The target was a rhodanese domain-containing protein from Bruchini.

Target sequence: MQFSGWWLNTKQHQNMVFDRITYHEMKQLIDKMPANTTIIDVREHQEVRQTGVIGSSVNIPLSELKNALKKMNDKAFHKKYGVEKPAVTDHIIFYCLKEDRAERGADIVQSFGYKNIKIFEGGFELWEENEKN

Starting binder sequence: SIQEAIERLAKQIEEILKEAGSEEEFRRRAKEAIRNSPFARDHEGALEAVRFLAAKQGFSPDQASHLLLIVADIMDELEEEFEAEENQ

Co-folded model of the target and the binder:
């Protein structure tokens, strides 16, 4: 029995509302990590176990973002993720494998008051392709 | 055991996912199944049932992520309902 189509298709045709960073910008960011910047990989834990993350990124799957960034206090966040919880004025860069999940994550945390959100264009797939060359 | 309960909820969610014609129908039915399970107040347990389902069915990471997000929203709704009941 096949699953119905409503959940098999992610929402894919949203207009982009978040600034993007390129591979080159991401590489510079990883080399010189600015203060008050957090890079979040919203892929599922299993994906990250297979590949690792980009640089000093923290893996917070999409379904965990509300708990991590809205509900947890700073101490709990640091204990679980090993980095300081970003303040709402901090810069957050989201990525996933491509872009769709990162865009959904950006929408979610924007609703919590985070003001400086960008998306890594092309995601881990682009990163991996460029690192190979 | 906890694992048997996870697998039972996963099976219920699987059946609902196959039968529901819309996200709205899925959310309504999944919420009721979770409410009647040992995981009604246990976010991690409910999400683990979804992870078990996704692994068993071979869902892509995008599909698993989407389903997990829906169920996380359901758990937030249940939490709000329980809090409202306790404060009355």
């Amino acid at each position: 029995m096949q699953f119905s189509g409503w959940w098999l298709n992610t929402k894919q045709h949203q207009n982009m509302v978040f600034d993007r960073i390129t591979y080159h910008e991401m590489k510079q960011l990883i080399d010189k990590m600015p203060a008050n910047t957090t890079i979040i990989d919203v892929r599922e834990h299993q994906e990250v176990r297979q590949t690792g993350v980009i640089g000093s990124s923290v893996n917070i799957p999409l379904s965990e973002l509300k708990n991590a960034l809205k509900k947890m206090n700073d101490k709990a966040f640091h204990k679980k993720y090993g980095v300081e919880k970003p303040a709402v004025t901090d810069h957050i860069i989201f990525y996933c494998l491509k872009e769709d999940r990162a865009e959904r994550g950006a929408d979610i945390v924007q609703s919590f008051g985070y003001k400086n959100i960008k998306i890594f264009e092309g995601g881990f797939e682009l990163w991996e392709e460029n690192e190979k060359n | 055991s906890i694992q048997e309960a996870i697998e039972r909820l996963a099976k219920q969610i699987e059946e609902i996912l196959k039968e529901a014609g819309s996200e709205e129908e899925f959310r309504r039915r999944a919420k009721e199944a979770i409410r009647n399970s040992p995981f009604a107040r246990d976010h991690e347990g409910a999400l683990e049932a979804v992870r078990f389902l996704a692994a068993k069915q071979g869902f892509s990471p995008d599909q698993a992520s989407h389903l997990l997000l829906i169920v996380a929203d359901i758990m937030d709704e249940l939490e709000e309902e329980f809090e409202a009941e306790e404060n009355q």

All structures and effects described here came from a structure prediction model, not from measurement, and may not reflect real binding.

## Design 1: D62Q+L69E

With D62Q+L69E, predicted binding came out weaker than for the starting binder, which remained the running best. In binder helix 4, D62 had formed a salt bridge with target R101, which neutral glutamine only grazed. L69 had packed against target L62, R104 and I108; glutamate exchanged that packing for a salt bridge to R104, while binder H66 lost its hydrogen bond to the same arginine. Either the lost charge pair or the lost nonpolar packing could have been responsible.

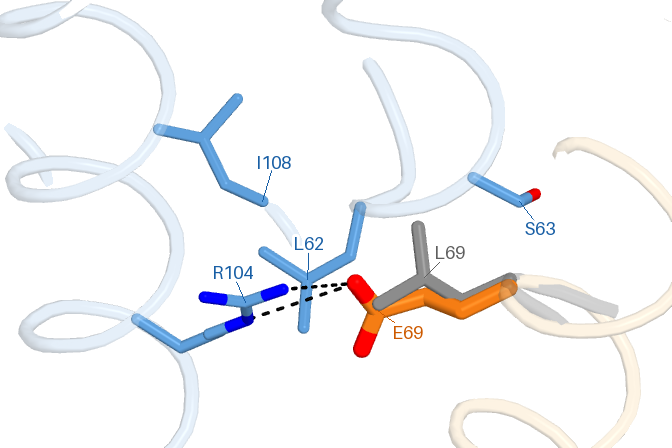
L69E, with the old side chain in gray, the new one in orange, and target L62, S63, R104 and I108 in blue. Here and below, any dashes link polar atoms that lie close in one sampled model; some don't hold up in repeat predictions, and the text doesn't count them.

## Design 2: F59Y

Predicted binding with F59Y held, and the change was not kept. Binder loop residue F59 had lain against target F3 and W7. Tyrosine, which adds a hydroxyl to the ring, retained only W7, and binder E14 and Q57 also left F3. Some packing around F3 therefore seemed dispensable.

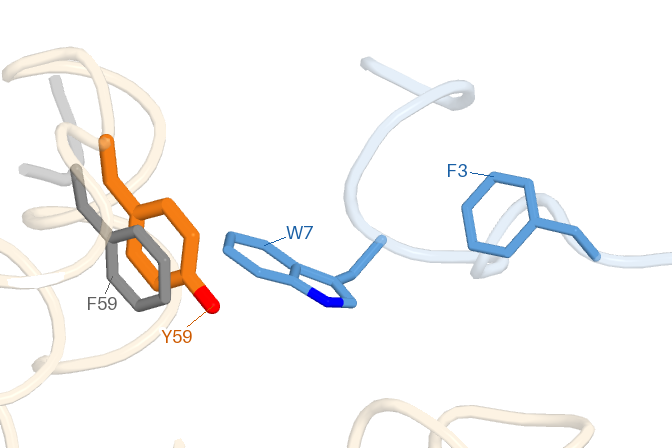
F59Y beside target F3 and W7.

## Design 3: Q63Y+S65A

For Q63Y+S65A, the predicted outcome was a loss of affinity, and both helix 4 changes were dropped. Tyrosine rested against target W7 as Q63 had. Alanine, lacking a hydroxyl, gave up the hydrogen bond from S65 to target E44 and touched target R101 instead. Binder L67 replaced F59 against W7, and binder H66 lost its bond to target R104. Neither change could be blamed alone.

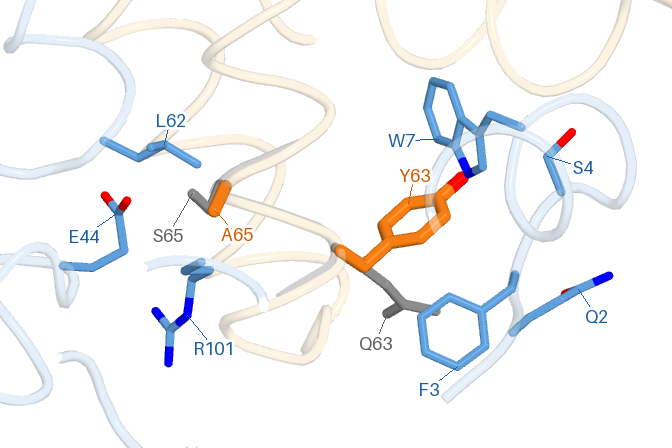
Q63Y+S65A near target F3, W7, E44 and R101.

## Design 4: E14D+E23R

When E14D+E23R was introduced, computed binding stayed put, as did the running best. In binder helix 1, the shorter aspartate no longer reached target F3, and binder Q57 lost F3 too. In helix 2, arginine lay against target W6 as E23 had, suggesting that this contact depended little on charge.

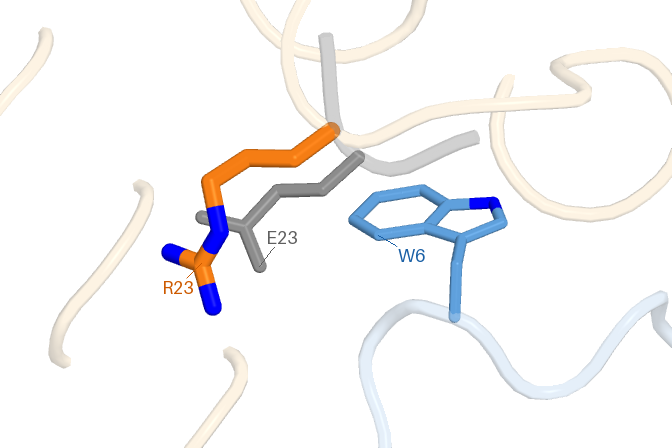
E23R beside target W6.

## Design 5: A20E+P61F

The changes modeled here were A20E+P61F, and they appeared to leave binding unaffected. The binder loop lost the backbone hydrogen bonds from A20 to target S4 and W6. In helix 4, P61 had touched target E47, and the larger phenylalanine also reached target E44 and Q46; the bond from binder H66 to target R104 disappeared. Gains and losses may have cancelled, or each may have mattered little. Neither change was kept.

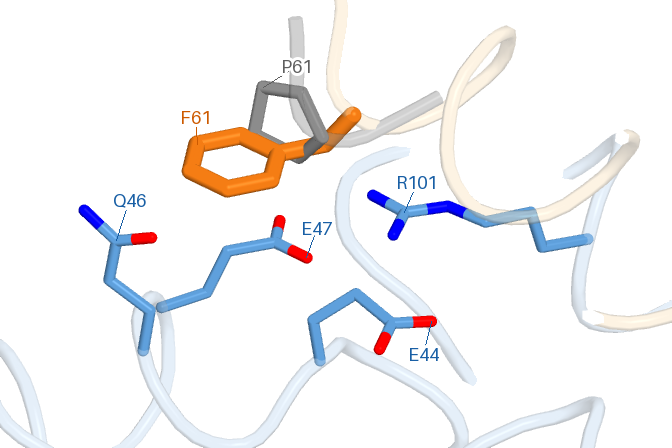
P61F among target E44, Q46, E47 and R101.

## Design 6: F26H

The change F26H was made in binder helix 2, and the expected outcome was no change in binding. Histidine, aromatic but polar, preserved the packing against target W6 and added a hydrogen bond to it. Binder L17 gained a backbone bond to target S4 and binder I70 met target W7, perhaps offsetting the loss of the backbone bonds at binder A20. The running best retained F26.

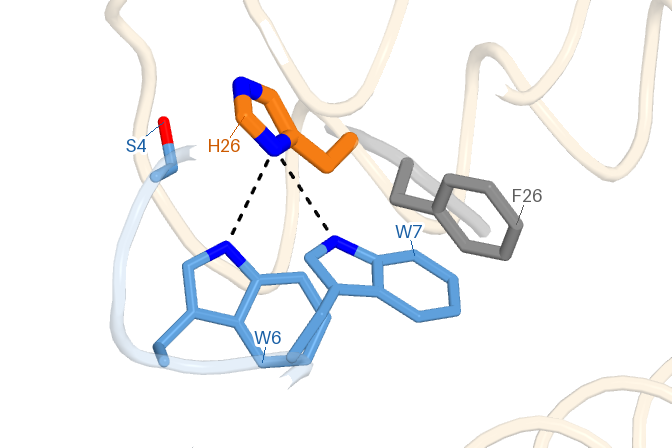
F26H with target S4, W6 and W7.

## Design 7: E14F+L69Y

With E14F+L69Y, modeled binding came out weaker than for the running best, and the pair was discarded. Binder F14 kept the contact with target F3 and added M1, although binder Q57 lost F3. Y69 still touched target I108 but traded L62 and R104 for S63. Together with design 1, this suggested that leucine suited the patch better than a charged or bulkier residue, though position 69 was never changed alone.

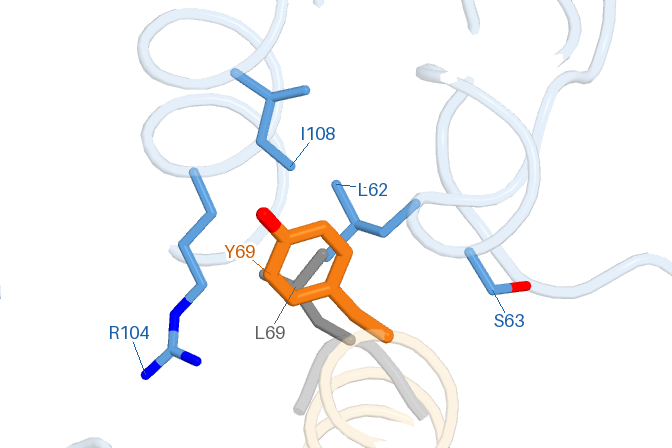
L69Y among target L62, S63, R104 and I108.

## Design 8: E44D

Computed binding with E44D held steady, so the change was set aside. Neither glutamate nor the shorter aspartate at this binder helix 3 position made a lasting contact with the target. Binder H66 lost its hydrogen bond to target R104, apparently at little cost.

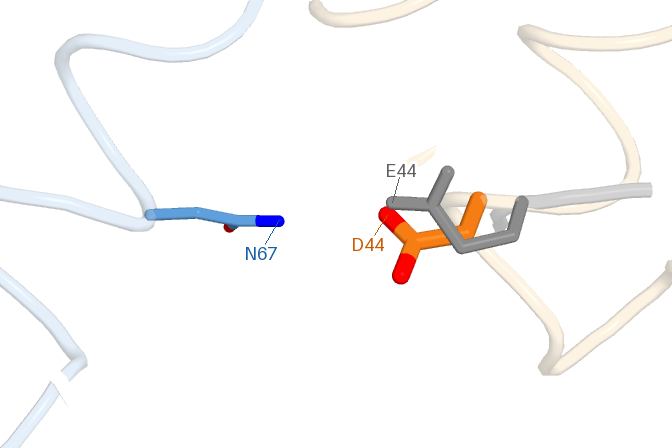
Binder E44D near target N67.

## Design 9: L68G

For L68G, the predicted outcome was a gain of affinity, and this design became the running best. In binder helix 4, L68 had only brushed target E44 and S63, and glycine merely brushed S63. The gains lay in helix 3: binder E44 formed a salt bridge with target K80, binder L47 met target S63, and binder R51 met target H45. Meanwhile, binder H66, L69 and I70 lost their contacts with target R104, I108 and W6, respectively.

Glycine usually destabilizes a helix, but removing a bulky side chain that contributed little may have let helix 3 settle against the target.

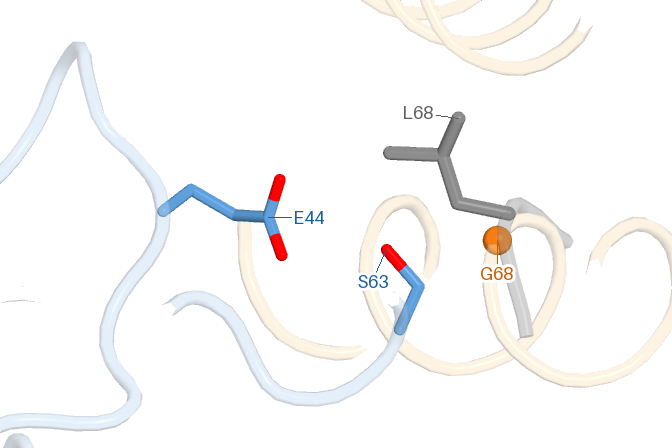
L68G beside target E44 and S63.

## Design 10: H66D

When H66D was added to the L68G binder, predicted binding stayed where it was. Aspartate in helix 4 touched target W7 as histidine had and also formed a salt bridge with target R104. The charges were complementary, but the cost of stripping water from them may have offset the attraction. The running best was unchanged.

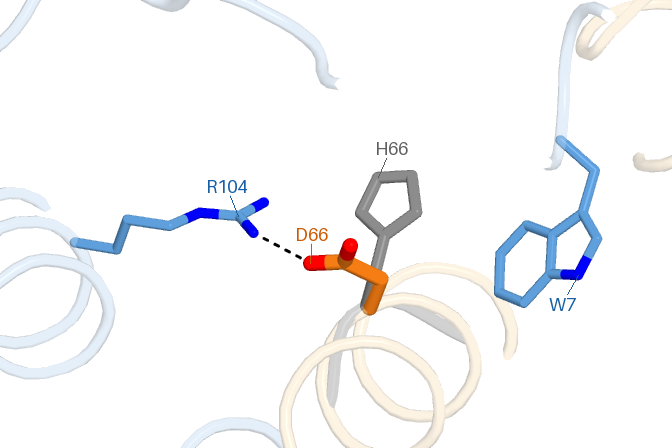
H66D with target W7 and R104.

## Design 11: E23G+F26L

Modeling E23G+F26L showed no apparent effect on binding, and neither change was carried forward. In binder helix 2, glycine gave up most of the contact with target W6, whereas leucine maintained the packing that F26 had provided. Binder I70 gained target W7, and binder A20 lost its backbone bonds. An aromatic ring thus seemed unnecessary at position 26.

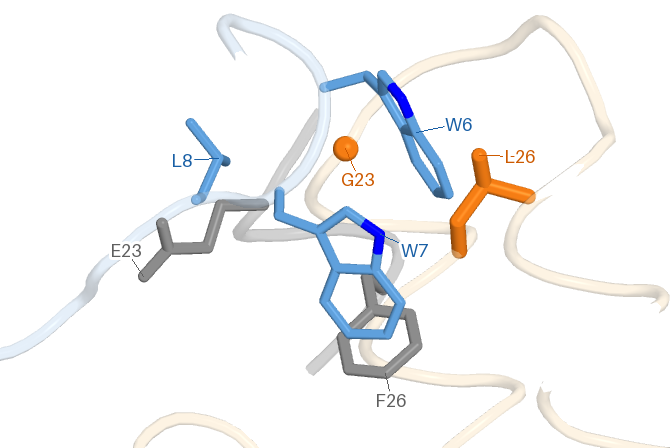
E23G+F26L near target W6, W7 and L8.

## Design 12: R51M+E79R

The binder received R51M+E79R, and the predicted outcome for binding was a decline. In helix 3, R51 had paired with target E64 and leaned on H45; uncharged methionine touched target E44 instead, a residue that binder A64 now left. In helix 4, E79 had paired with target K71, and arginine put a positive charge beside that lysine.

New contacts from binder S65 to target R101 and from binder L69 to target I108 did not compensate. Disrupted charge pairing was the likely cause, though each change's share was unknown. Both were dropped.

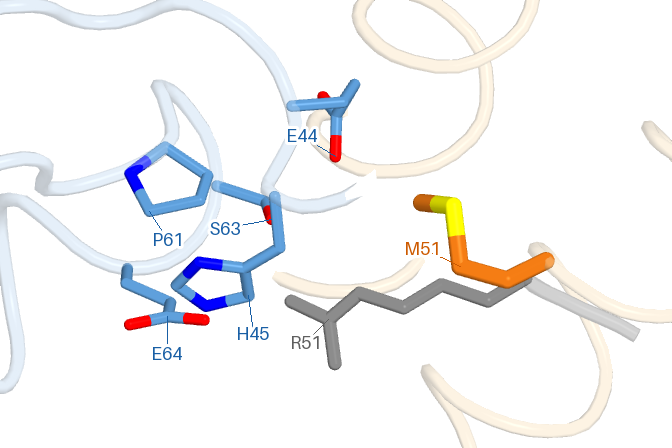
R51M near target E44, H45 and E64.

## Design 13: F59L

With F59L, predicted binding came out about equal to that of the running best, which was retained. Leucine in the binder loop kept target W7 but lost F3, as tyrosine had. Binder I70 regained target W6, while binder A64 and L67 left target E44 and W7, respectively. A side chain able to cover W7 seemed sufficient here.

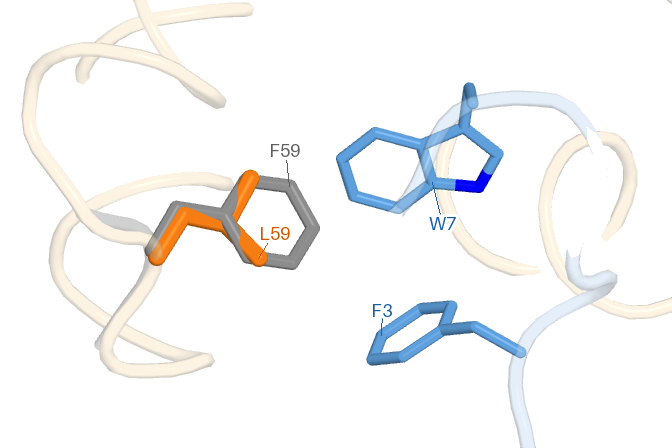
F59L beside target F3 and W7.

## Design 14: L17I

Modeled binding with L17I held, and the change was not adopted. In binder helix 1, L17 had nestled against target F3, W6 and W7, but its beta-branched isomer reached only W7. Binder A20 lost its backbone bonds and binder F26 left W6, while binder H66 gained target L8. The contacts did not explain why these losses were tolerated.

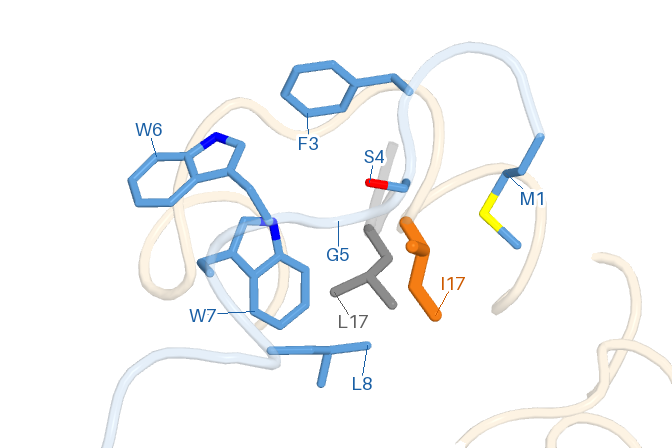
L17I among target F3, S4, W6, W7 and L8.

## Design 15: E23D

For E23D, the prediction was no change in affinity, and the running best stood. The shorter acid in binder helix 2 still lay against target W6. Binder Q63 reached target L8, and binder H66 bonded to the backbone of target W7 as binder L67 left that residue. Along with the arginine and glycine results, this suggested a permissive position.

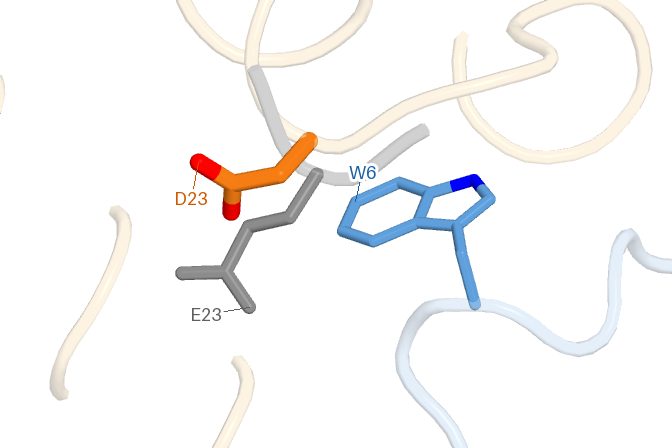
E23D beside target W6.

## Design 16: A20F

When A20F was placed in the binder loop, expected binding stayed put, and alanine was retained. Phenylalanine only skimmed target S4, and the backbone hydrogen bonds to S4 and W6 were lost, as was the contact of binder L67 with target W7. A bond from binder H66 to the W7 backbone and packing of binder I70 against W6 may have compensated.

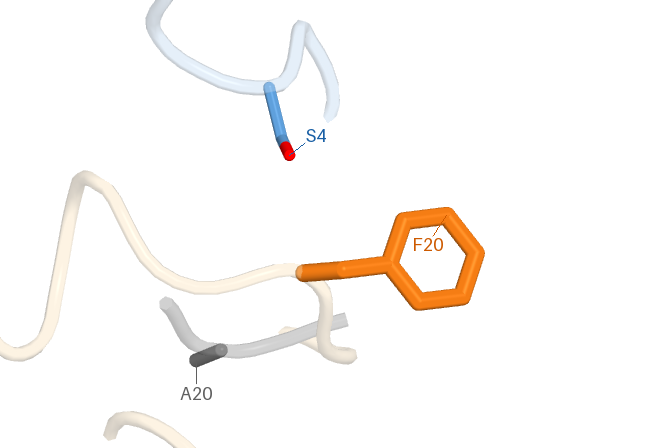
A20F near target S4, with the old binder laid onto the new pose.

## Design 17: E44D

E44D was modeled again, now alongside L68G, and it appeared to enhance binding, giving a new running best. Both acids at this binder helix 3 position formed a salt bridge with target K80, so the contacts alone did not explain the gain. The shorter, less flexible aspartate may have held that bridge more favorably. In design 8 the position had had no steady partner, which would account for the lack of effect there.

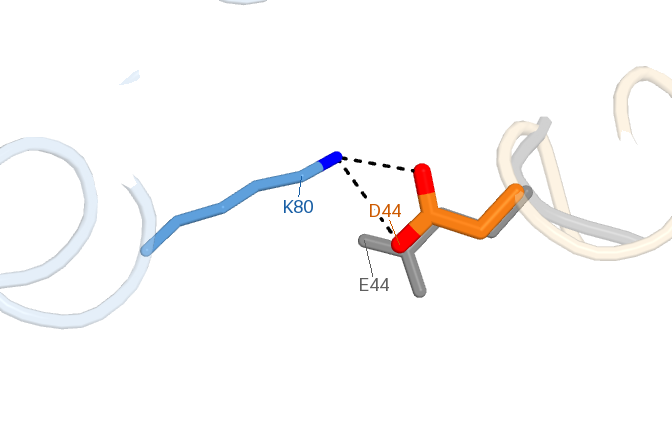
Binder E44D beside target K80.

## Design 18: H43Q+H66D

The changes H43Q+H66D were made, and the computed outcome for binding was an improvement, so both were kept. In binder helix 3, H43 had rested against target N67, whereas glutamine only grazed S63, E64 and N67. Binder D66 kept the contact with target W7 and again paired with target R104, while binder S65 lost its hydrogen bond to target E44. Because H66D alone had been neutral in design 10, the gain could have come from H43Q, from the pair together, or from their interplay with E44D.

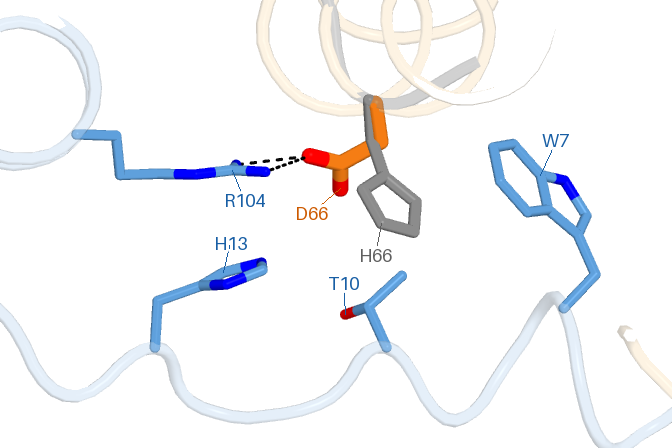
H66D with target W7, T10, H13 and R104.

## What the predictions favored

The overall best was design 18, carrying H43Q+E44D+H66D+L68G. It was predicted to bind far better than the starting binder, with a confidently modeled interface.

Final binder sequence: SIQEAIERLAKQIEEILKEAGSEEEFRRRAKEAIRNSPFARDQDGALEAVRFLAAKQGFSPDQASDLGLIVADIMDELEEEFEAEENQ

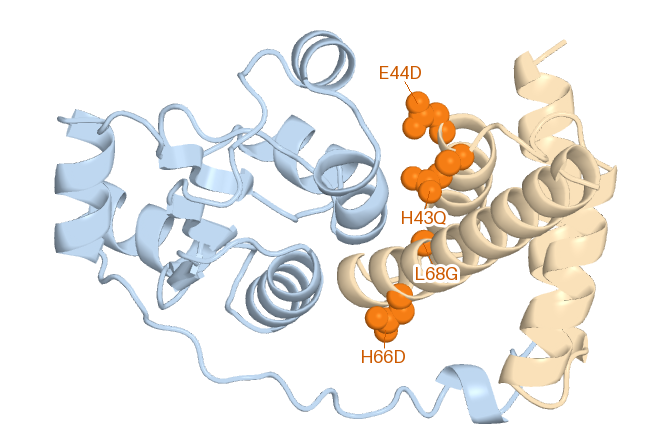
The final complex, with the target in pale blue, the binder in pale orange and the side chains that differ from the start as orange spheres.

The predictions favored a binder that covered the target's aromatic F3, W6 and W7 with largely nonpolar side chains, including L17, F26, F59 and L67. Exact identity seemed to matter little at 17, 26 and 59, and positions 20 and 23 were also tolerant.

Across the charged surface, they favored complementary charges: binder acids at 44, 62 and 66 facing target K80, R101 and R104, respectively, binder D76 and E79 facing the target's K66 and K71 patch, and binder R51 facing target E64. They also favored glycine over leucine at binder position 68 and, with that in place, aspartate over glutamate at 44, then Q43 together with D66.

The changes to avoid appeared to be neutralizing binder R51 or D62, reversing the charge of E79, removing the S65 hydroxyl while enlarging Q63, and making L69 charged or bulkier, although all of this evidence came from paired changes.